Swaps in a minibinder against a bacterial CENP-V/GFA domain protein

The target is a bacterial CENP-V/GFA domain-containing protein.

Target sequence: MAVSAVEGSCLCGQVRFSLLPPFEKMLHCHCARCRKGTGTGHATNLLIGKEQISWLSGEDLISRFDLPGAKSFGKWFCRSCGSPVPRLSRSGYVVVPAGSLDSDPGISPSGRIFWDSRASWSCEEGDLPTYSGYPES

Starting binder sequence: GRSLDALVAEFNRLADAIYALIDAPDSESRRAQRRIRRLARRLARVAREIKRDHGDSGDPRLLEVFHVLFDISPAFLN

In silico complex, binder last:
Amino acid sequence: MAVSAVEGSCLCGQVRFSLLPPFEKMLHCHCARCRKGTGTGHATNLLIGKEQISWLSGEDLISRFDLPGAKSFGKWFCRSCGSPVPRLSRSGYVVVPAGSLDSDPGISPSGRIFWDSRASWSCEEGDLPTYSGYPES
Amino acid sequence: GRSLDALVAEFNRLADAIYALIDAPDSESRRAQRRIRRLARRLARVAREIKRDHGDSGDPRLLEVFHVLFDISPAFLN
Repeated sequence: MAVSAVEGSCLCGQVRFSLLPPFEKMLHCHCARCRKGTGTGHATNLLIGKEQISWLSGEDLISRFDLPGAKSFGKWFCRSCGSPVPRLSRSGYVVVPAGSLDSDPGISPSGRIFWDSRASWSCEEGDLPTYSGYPES
Repeated sequence: GRSLDALVAEFNRLADAIYALIDAPDSESRRAQRRIRRLARRLARVAREIKRDHGDSGDPRLLEVFHVLFDISPAFLN
């Protein structure tokens, strides 16, 4: 199956980027830093080479927070809307929040990492009622 | 086996050396890349010892150890 370039954006649309395939690794990370950084039970990140991303607009709106005391943890985000955007890791690869993608990268997560650090309320094993949209009752 | 304090100290020393090479202007040179990869292999060995001997300790330093290893691994290990 051929996969073409995939675009992404922040919530307000001002930060925009394009990713070139191939896309080979996507992971769910359940560590406490990823949970706090996203506000959810895990982060889902696509990992790509730095040559695979092009910024289309709004790069000047990107703010950066580096976690004090960590050797290589931080978040890049649109300062206008707060949405996480792709960041260059200290090791030189790019971490893409999968939720910022505007089309399907053609791969699914291949693993969960730092699983033992997961939040107790995360429904990774649970059966929940499922609704196509907002529940009616 | 070695104490967790000794292992974490060695891990941090190796990590600092790796990041210093990554941050240097010549980081993309063949020589720098070979050096980084050698240090990364040593770092991974220390991390395996930590996991084997202290992985269930609950020590808060383990998160940073394995997070650093995960940051370095995709770029420089296999």

Every structure and outcome here comes from comparing computed models, and nothing has been measured.

Step 1. D71N in the starting binder is disfavored by the calculation. Binder Asp71, on helix 3, hydrogen bonds to target Ser72 and Ser91. Asparagine keeps the bonds to Ser91 and adds a backbone bond to target Tyr93, but drops the one to Ser72. Since the two side chains are nearly the same size, the likely difference is that a charged carboxylate accepts hydrogen bonds from these serines better than an amide does. The starting design remains the incumbent.

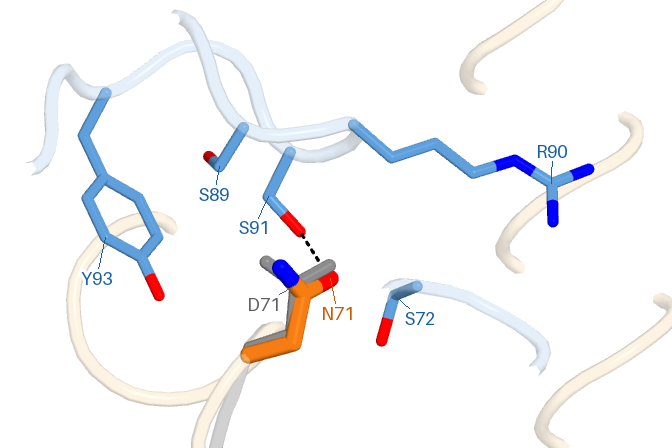
D71N near target Ser72, Ser91 and Tyr93, with the old side chain in gray, the new one in orange and target residues in blue. Dashes in these pictures mark polar contacts in a single prediction; a bond that most other predictions lack is treated as absent in the text.

Step 2. With E64K, the calculation disfavors the variant. Glu64 on the binder's helix 3 forms a salt bridge with target Arg33, rests against Ala70 and hydrogen bonds to the backbone of Lys71. Lysine makes no lasting contact with the target. A positive charge is a poor partner for arginine, and the small gains elsewhere evidently do not cover the loss.

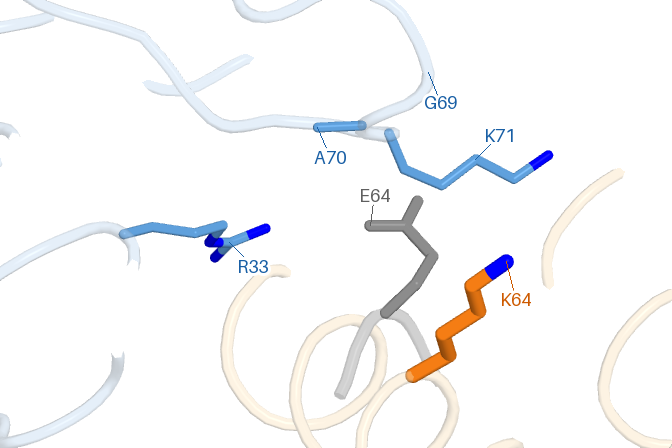
E64K beside target Arg33, Ala70 and Lys71.

Step 3. Y19D, L63P and D71N together are strongly disfavored, and the binder has no reliable placement on the target. In the incumbent, Tyr19 on helix 1 lies against target Lys71, Ser72 and Arg90, while Leu63 on helix 3 covers target Arg33 and Phe114. Aspartate removes a broad ring, proline can distort a helix, and D71N is already costly alone. Their shares of the damage cannot be separated.

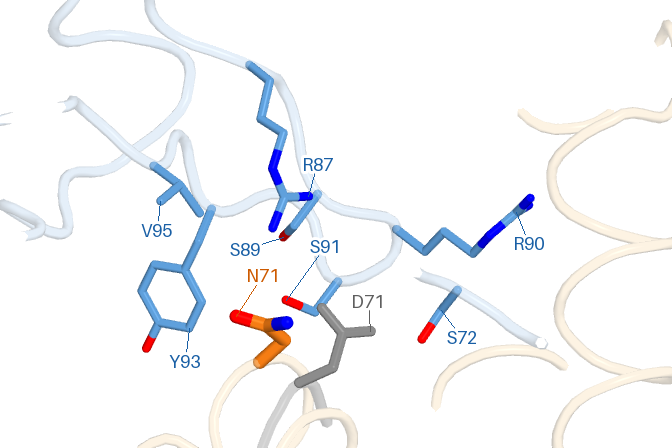
D71N among target Ser72, Ser89, Arg90, Ser91 and Tyr93.

Step 4. L63Y leaves the calculation essentially indifferent. Tyrosine gives up the leucine's packing on target Arg33 and Phe114 and only grazes target Ala32 and Ser117. Meanwhile binder Phe70 picks up Phe114, which may compensate, although the contacts do not clearly explain the tie. The incumbent keeps its leucine.

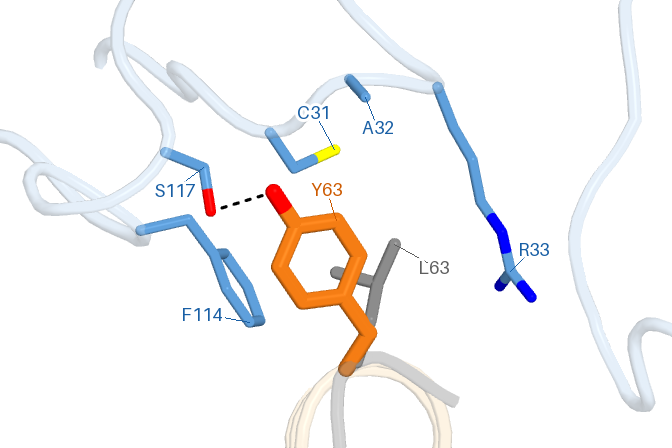
L63Y with target Ala32, Arg33, Phe114 and Ser117.

Step 5. E64L comes out disfavored. Like lysine in step 2, leucine loses the salt bridge to target Arg33 and the contacts with target Ala70 and Lys71. A neutral replacement and a positive one both cost something, so repulsion cannot be the whole story. The glutamate's own interactions appear to matter.

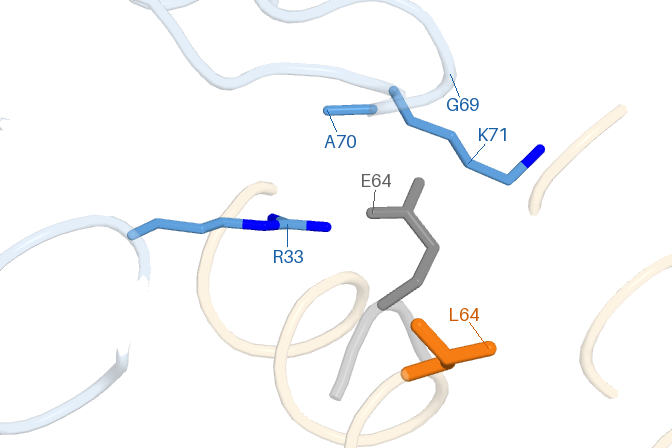
E64L next to target Arg33, Ala70 and Lys71.

Step 6. The calculation disfavors F70K by a wide margin. Binder Phe70, on helix 3, sits on a hydrophobic patch made of target Leu27, Leu47 and Ile113. With lysine there, no dependable binding mode emerges. Burying a charge among aliphatic side chains is expensive, and a flexible chain fills space differently from a ring. That one swap does so much suggests Phe70 is an anchor.

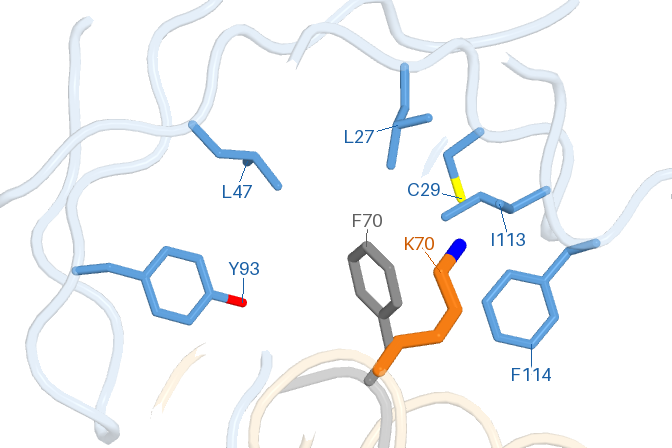
F70K laid onto the earlier design's pose, near target Leu27, Leu47 and Ile113.

Step 7. Combining E28Q, F70Y and D71N gives a disfavored design. Glutamine at binder loop position 28 loses the salt bridge to target Lys50. Binder Tyr70 still touches target Leu27 and Ile113, but trades Leu47 for Phe114. Binder Asn71 bonds to the backbone of target Ser72 and loses the side-chain bond to Ser91. D71N might account for the result alone, so this says little against the other two swaps. It does show that the binder can stay docked with another aromatic ring at 70.

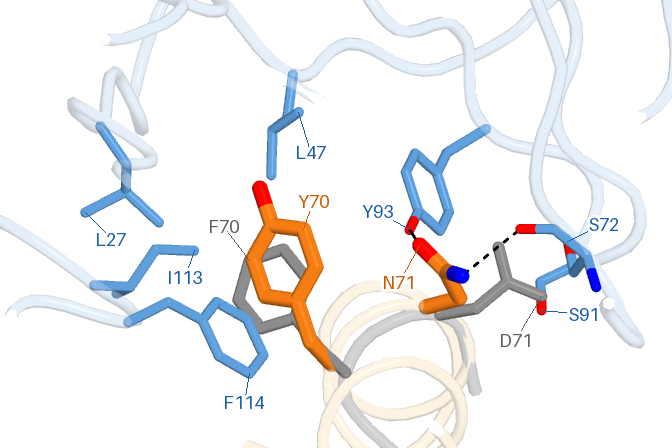
D71N and F70Y with target Leu27, Leu47, Ile113, Phe114, Ser72 and Ser91.

Step 8. H67L, V68I and I72Y, all on helix 3, are heavily disfavored as a set. In the incumbent, His67 packs against target Cys31, Arg33 and Phe73, Val68 meets target Lys71, and Ile72 only brushes target Ser91. The variant cannot be placed with confidence. Extra bulk at 68 and 72 could crowd the interface, and leucine removes a polar group near the arginine, but no cause is isolated.

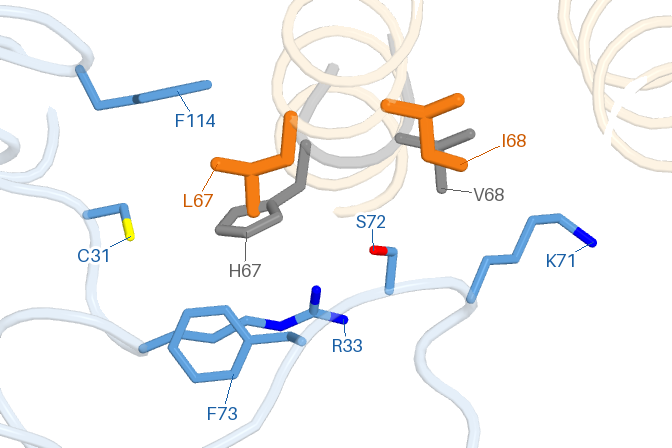
H67L and V68I near target Cys31, Arg33, Lys71 and Phe73.

Step 9. F66I, H67M and I72V make a variant that the calculation disfavors. Isoleucine at binder position 66 keeps the phenylalanine's contact with target Phe114. Methionine at 67 holds target Cys31 and Phe73 and reaches Phe114, but lets go of Arg33, and valine at 72 no longer reaches target Ser91. The lost arginine contact or the missing ring at 66 could each be responsible.

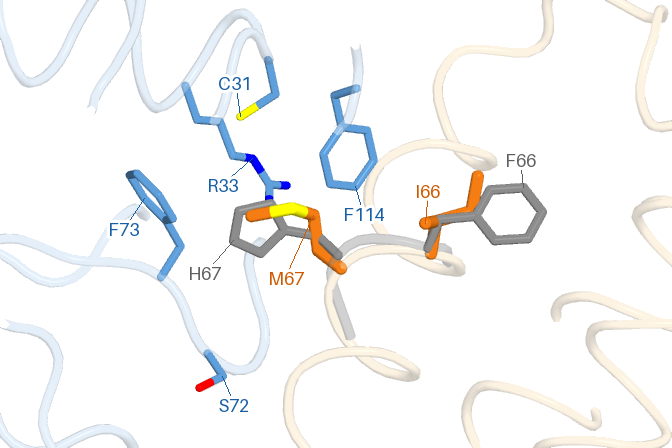
H67M and F66I beside target Cys31, Arg33, Phe73 and Phe114.

Step 10. For A15H, F66V and D71E, the result is strongly disfavored, with no trustworthy docking. Histidine adds bulk where binder Ala15, on helix 1, lies against target Lys71. Valine shrinks the side chain facing target Phe114. Glutamate keeps the charge at binder position 71 but extends it by one carbon, which may overshoot the target's serines. Any of these could contribute.

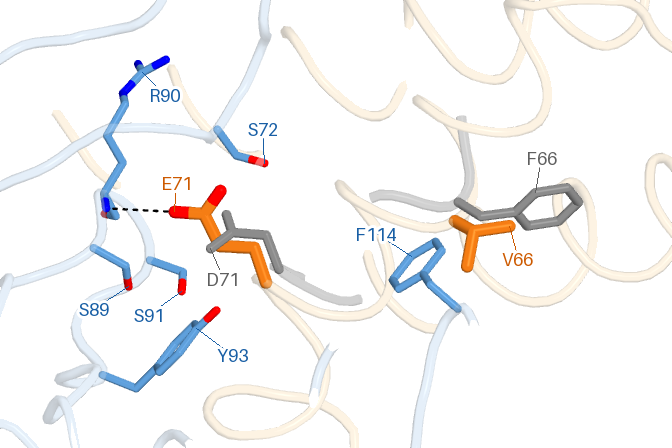
D71E and F66V with target Ser72, Ser91, Tyr93 and Phe114.

Step 11. Y19R, E64D and F70T are disfavored, and by a lot. Arginine puts a positive charge where the binder's tyrosine meets target Lys71 and Arg90, aspartate shortens the reach toward target Arg33, and threonine is small for the Leu27, Leu47 and Ile113 patch. The model finds no convincing arrangement. Step 6 makes the loss of Phe70 a natural suspect, though it is not tested alone here.

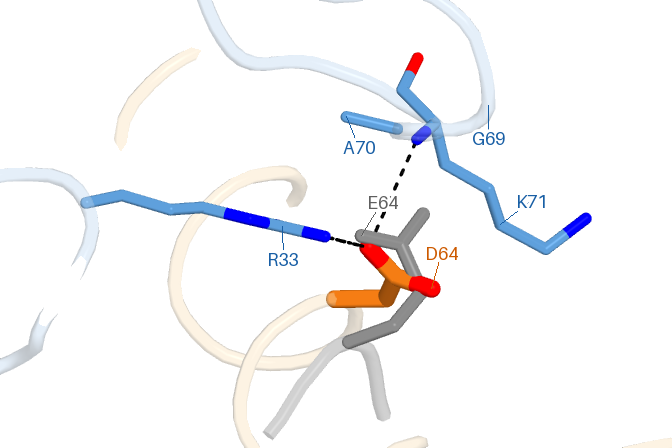
E64D near target Arg33, Ala70 and Lys71.

Step 12. A6E, D56G and H67Q are favored by the calculation. Binder positions 6, on helix 1, and 56, in a loop, have no stable target contact before or after. At 67, glutamine turns the histidine's packing against target Arg33 into a hydrogen bond and stays on Phe73. Binder Leu63 takes up the contact with target Cys31, while binder Tyr19 and Asp71 lose a contact and a hydrogen bond, respectively, with target Ser72. A flexible amide suits a spot between an arginine and an aromatic ring, so H67Q is a plausible source of the gain, but the other swaps could act through charge or the binder's fold. All three carry forward in the new incumbent.

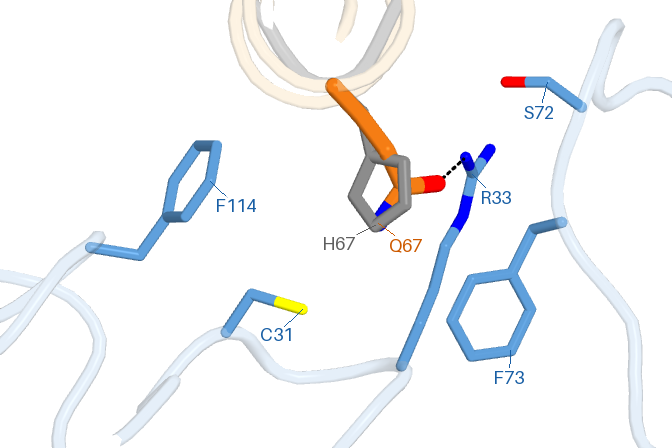
H67Q among target Cys31, Arg33 and Phe73.

Step 13. Against this incumbent, Y19W, L63E and Q67L are disfavored. Tryptophan keeps the tyrosine's contacts with target Lys71 and Arg90 and adds Ser72, but binder Asn12 and Ala15 come off Lys71. Glutamate at 63 exchanges packing on target Cys31, Arg33 and Phe114 for a hydrogen bond to Ser117. Leucine at 67 touches Cys31 and Phe114 but loses Phe73 and the bond to Arg33. Two binder residues thus leave the arginine at once, which may explain the drop.

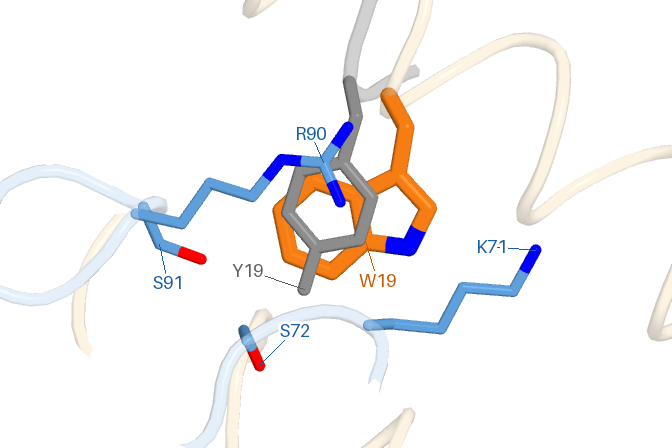
Y19W with target Lys71, Ser72 and Arg90.

Step 14. The calculation sharply disfavors F66G, Q67M and D71T, and the binder's position becomes uncertain. Glycine removes the ring on target Phe114 and tends to loosen a helix. Methionine cannot match the glutamine's bond to target Arg33. Threonine replaces an aspartate that, in this incumbent, hydrogen bonds to target Ser89, Ser91 and Tyr93. Helix 3 probably loses too many supports together.

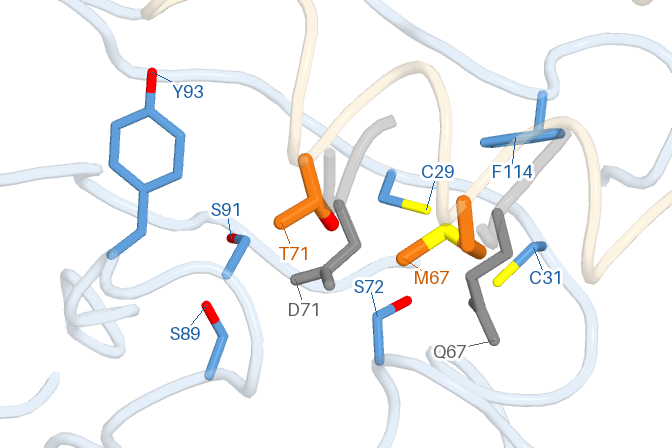
D71T and Q67M near target Cys31, Ser89, Ser91, Tyr93 and Phe114.

Step 15. F70H, D71Y and I72L are disfavored to a large degree, leaving no credible complex. Histidine offers the target's Leu27, Leu47 and Ile113 a smaller, more polar ring, and tyrosine brings a bulky group into the aspartate's hydrogen-bond network. Binder position 72 hardly contacts the target, so the first two swaps are the likelier causes.

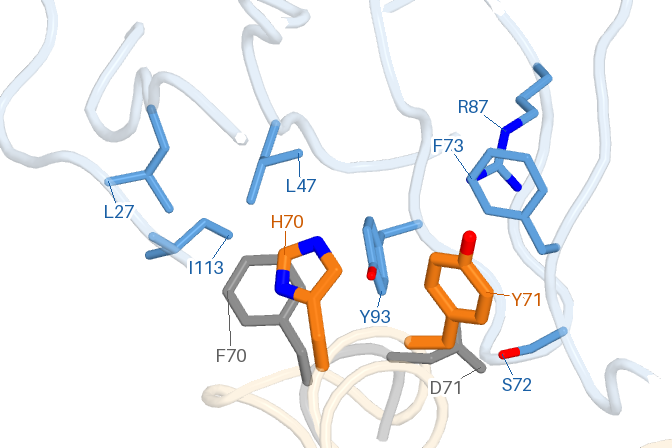
D71Y and F70H laid onto the earlier design's pose, with target Leu27, Leu47, Ser72, Tyr93 and Ile113.

Step 16. F70K, now on the step 12 incumbent, is strongly disfavored. The binder adopts a different pose, in which the lysine has left target Leu27, Leu47 and Ile113 and just skims Ser117. Seeing this swap cost so much in two backgrounds strengthens the inference that the patch needs a hydrophobic partner.

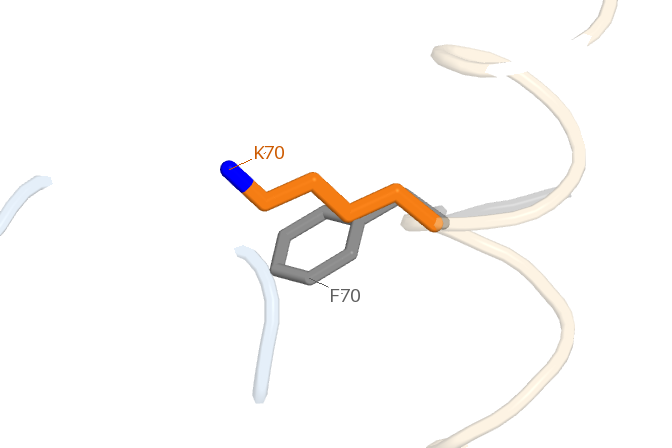
F70K with the old binder laid onto the new pose, and no target residue close enough to draw.

Step 17. L63S is disfavored by the calculation. Binder Leu63 packs against target Cys31, Arg33 and Phe114, whereas serine makes only a faint contact with Phe114. Binder Gln67 also shifts from target Phe73 to Phe114. Because tyrosine is tolerated in step 4, leucine itself does not seem essential. A sizeable, mostly nonpolar side chain may be what counts, perhaps partly by supporting the helix.

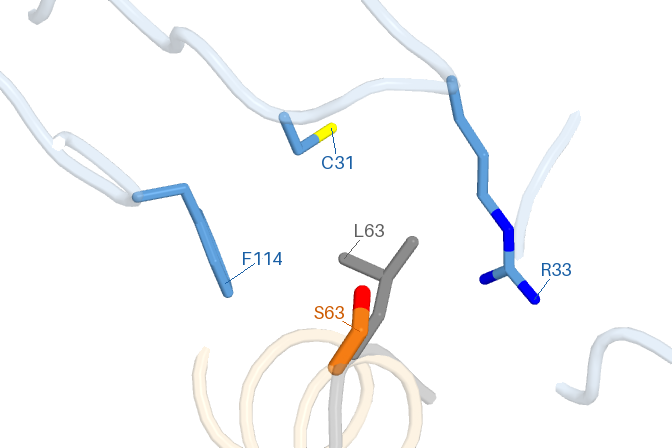
L63S beside target Cys31, Arg33 and Phe114.

Step 18. P74Y is favored by the calculation, and by a wide margin. Binder Pro74, on helix 3, touches only target Tyr93. Tyrosine keeps that contact and extends to target Lys25 and Leu47. Binder Asp71 and Ala75 also settle against Tyr93, while binder Phe76 leaves target Ser91. The ring probably covers strand surface that proline cannot reach, enlarging the hydrophobic contact beside Phe70, and removing proline may also help the helix. This variant becomes the incumbent.

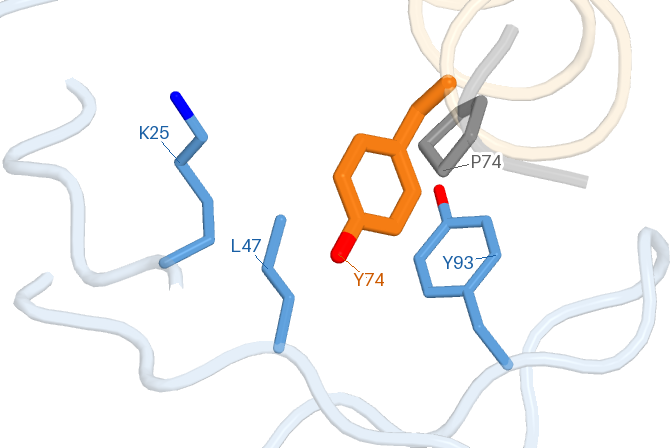
P74Y with target Lys25, Leu47 and Tyr93.

The best design overall is the one from step 18. It carries A6E, D56G, H67Q and P74Y, is strongly favored over the start, and has a confidently predicted interface.

Final binder sequence: GRSLDELVAEFNRLADAIYALIDAPDSESRRAQRRIRRLARRLARVAREIKRDHGGSGDPRLLEVFQVLFDISYAFLN

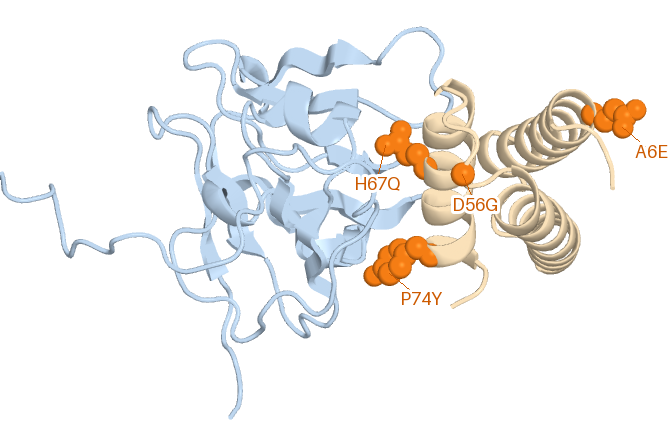
The whole final complex, with the target in pale blue, the binder in pale orange and the side chains that differ from the start as orange spheres.

For this target, the predictions favor a binder whose helix 3 presents two aromatic rings: Phe70 on target Leu27, Leu47 and Ile113, and Tyr74 on target Lys25, Leu47 and Tyr93. Next to them, they favor aspartate at binder position 71, bonding to target Ser91 and Tyr93. Around target Arg33, they favor glutamate at 64 and a large, mostly nonpolar residue at 63. Glutamine at 67 fits there too, though its gain comes only alongside two other swaps.

The remaining contacts are not tested singly. Binder Phe66 covers target Phe114, and helix 1 lays Tyr19 against target Lys71 and Arg90, with Asp16 and Asp23 forming salt bridges to those two residues.

The clearest things to avoid, by these predictions, are lysine at binder position 70, losing the carboxylate at 64 or 71, serine at 63, and leaving proline at 74 where a tyrosine can reach more of the target.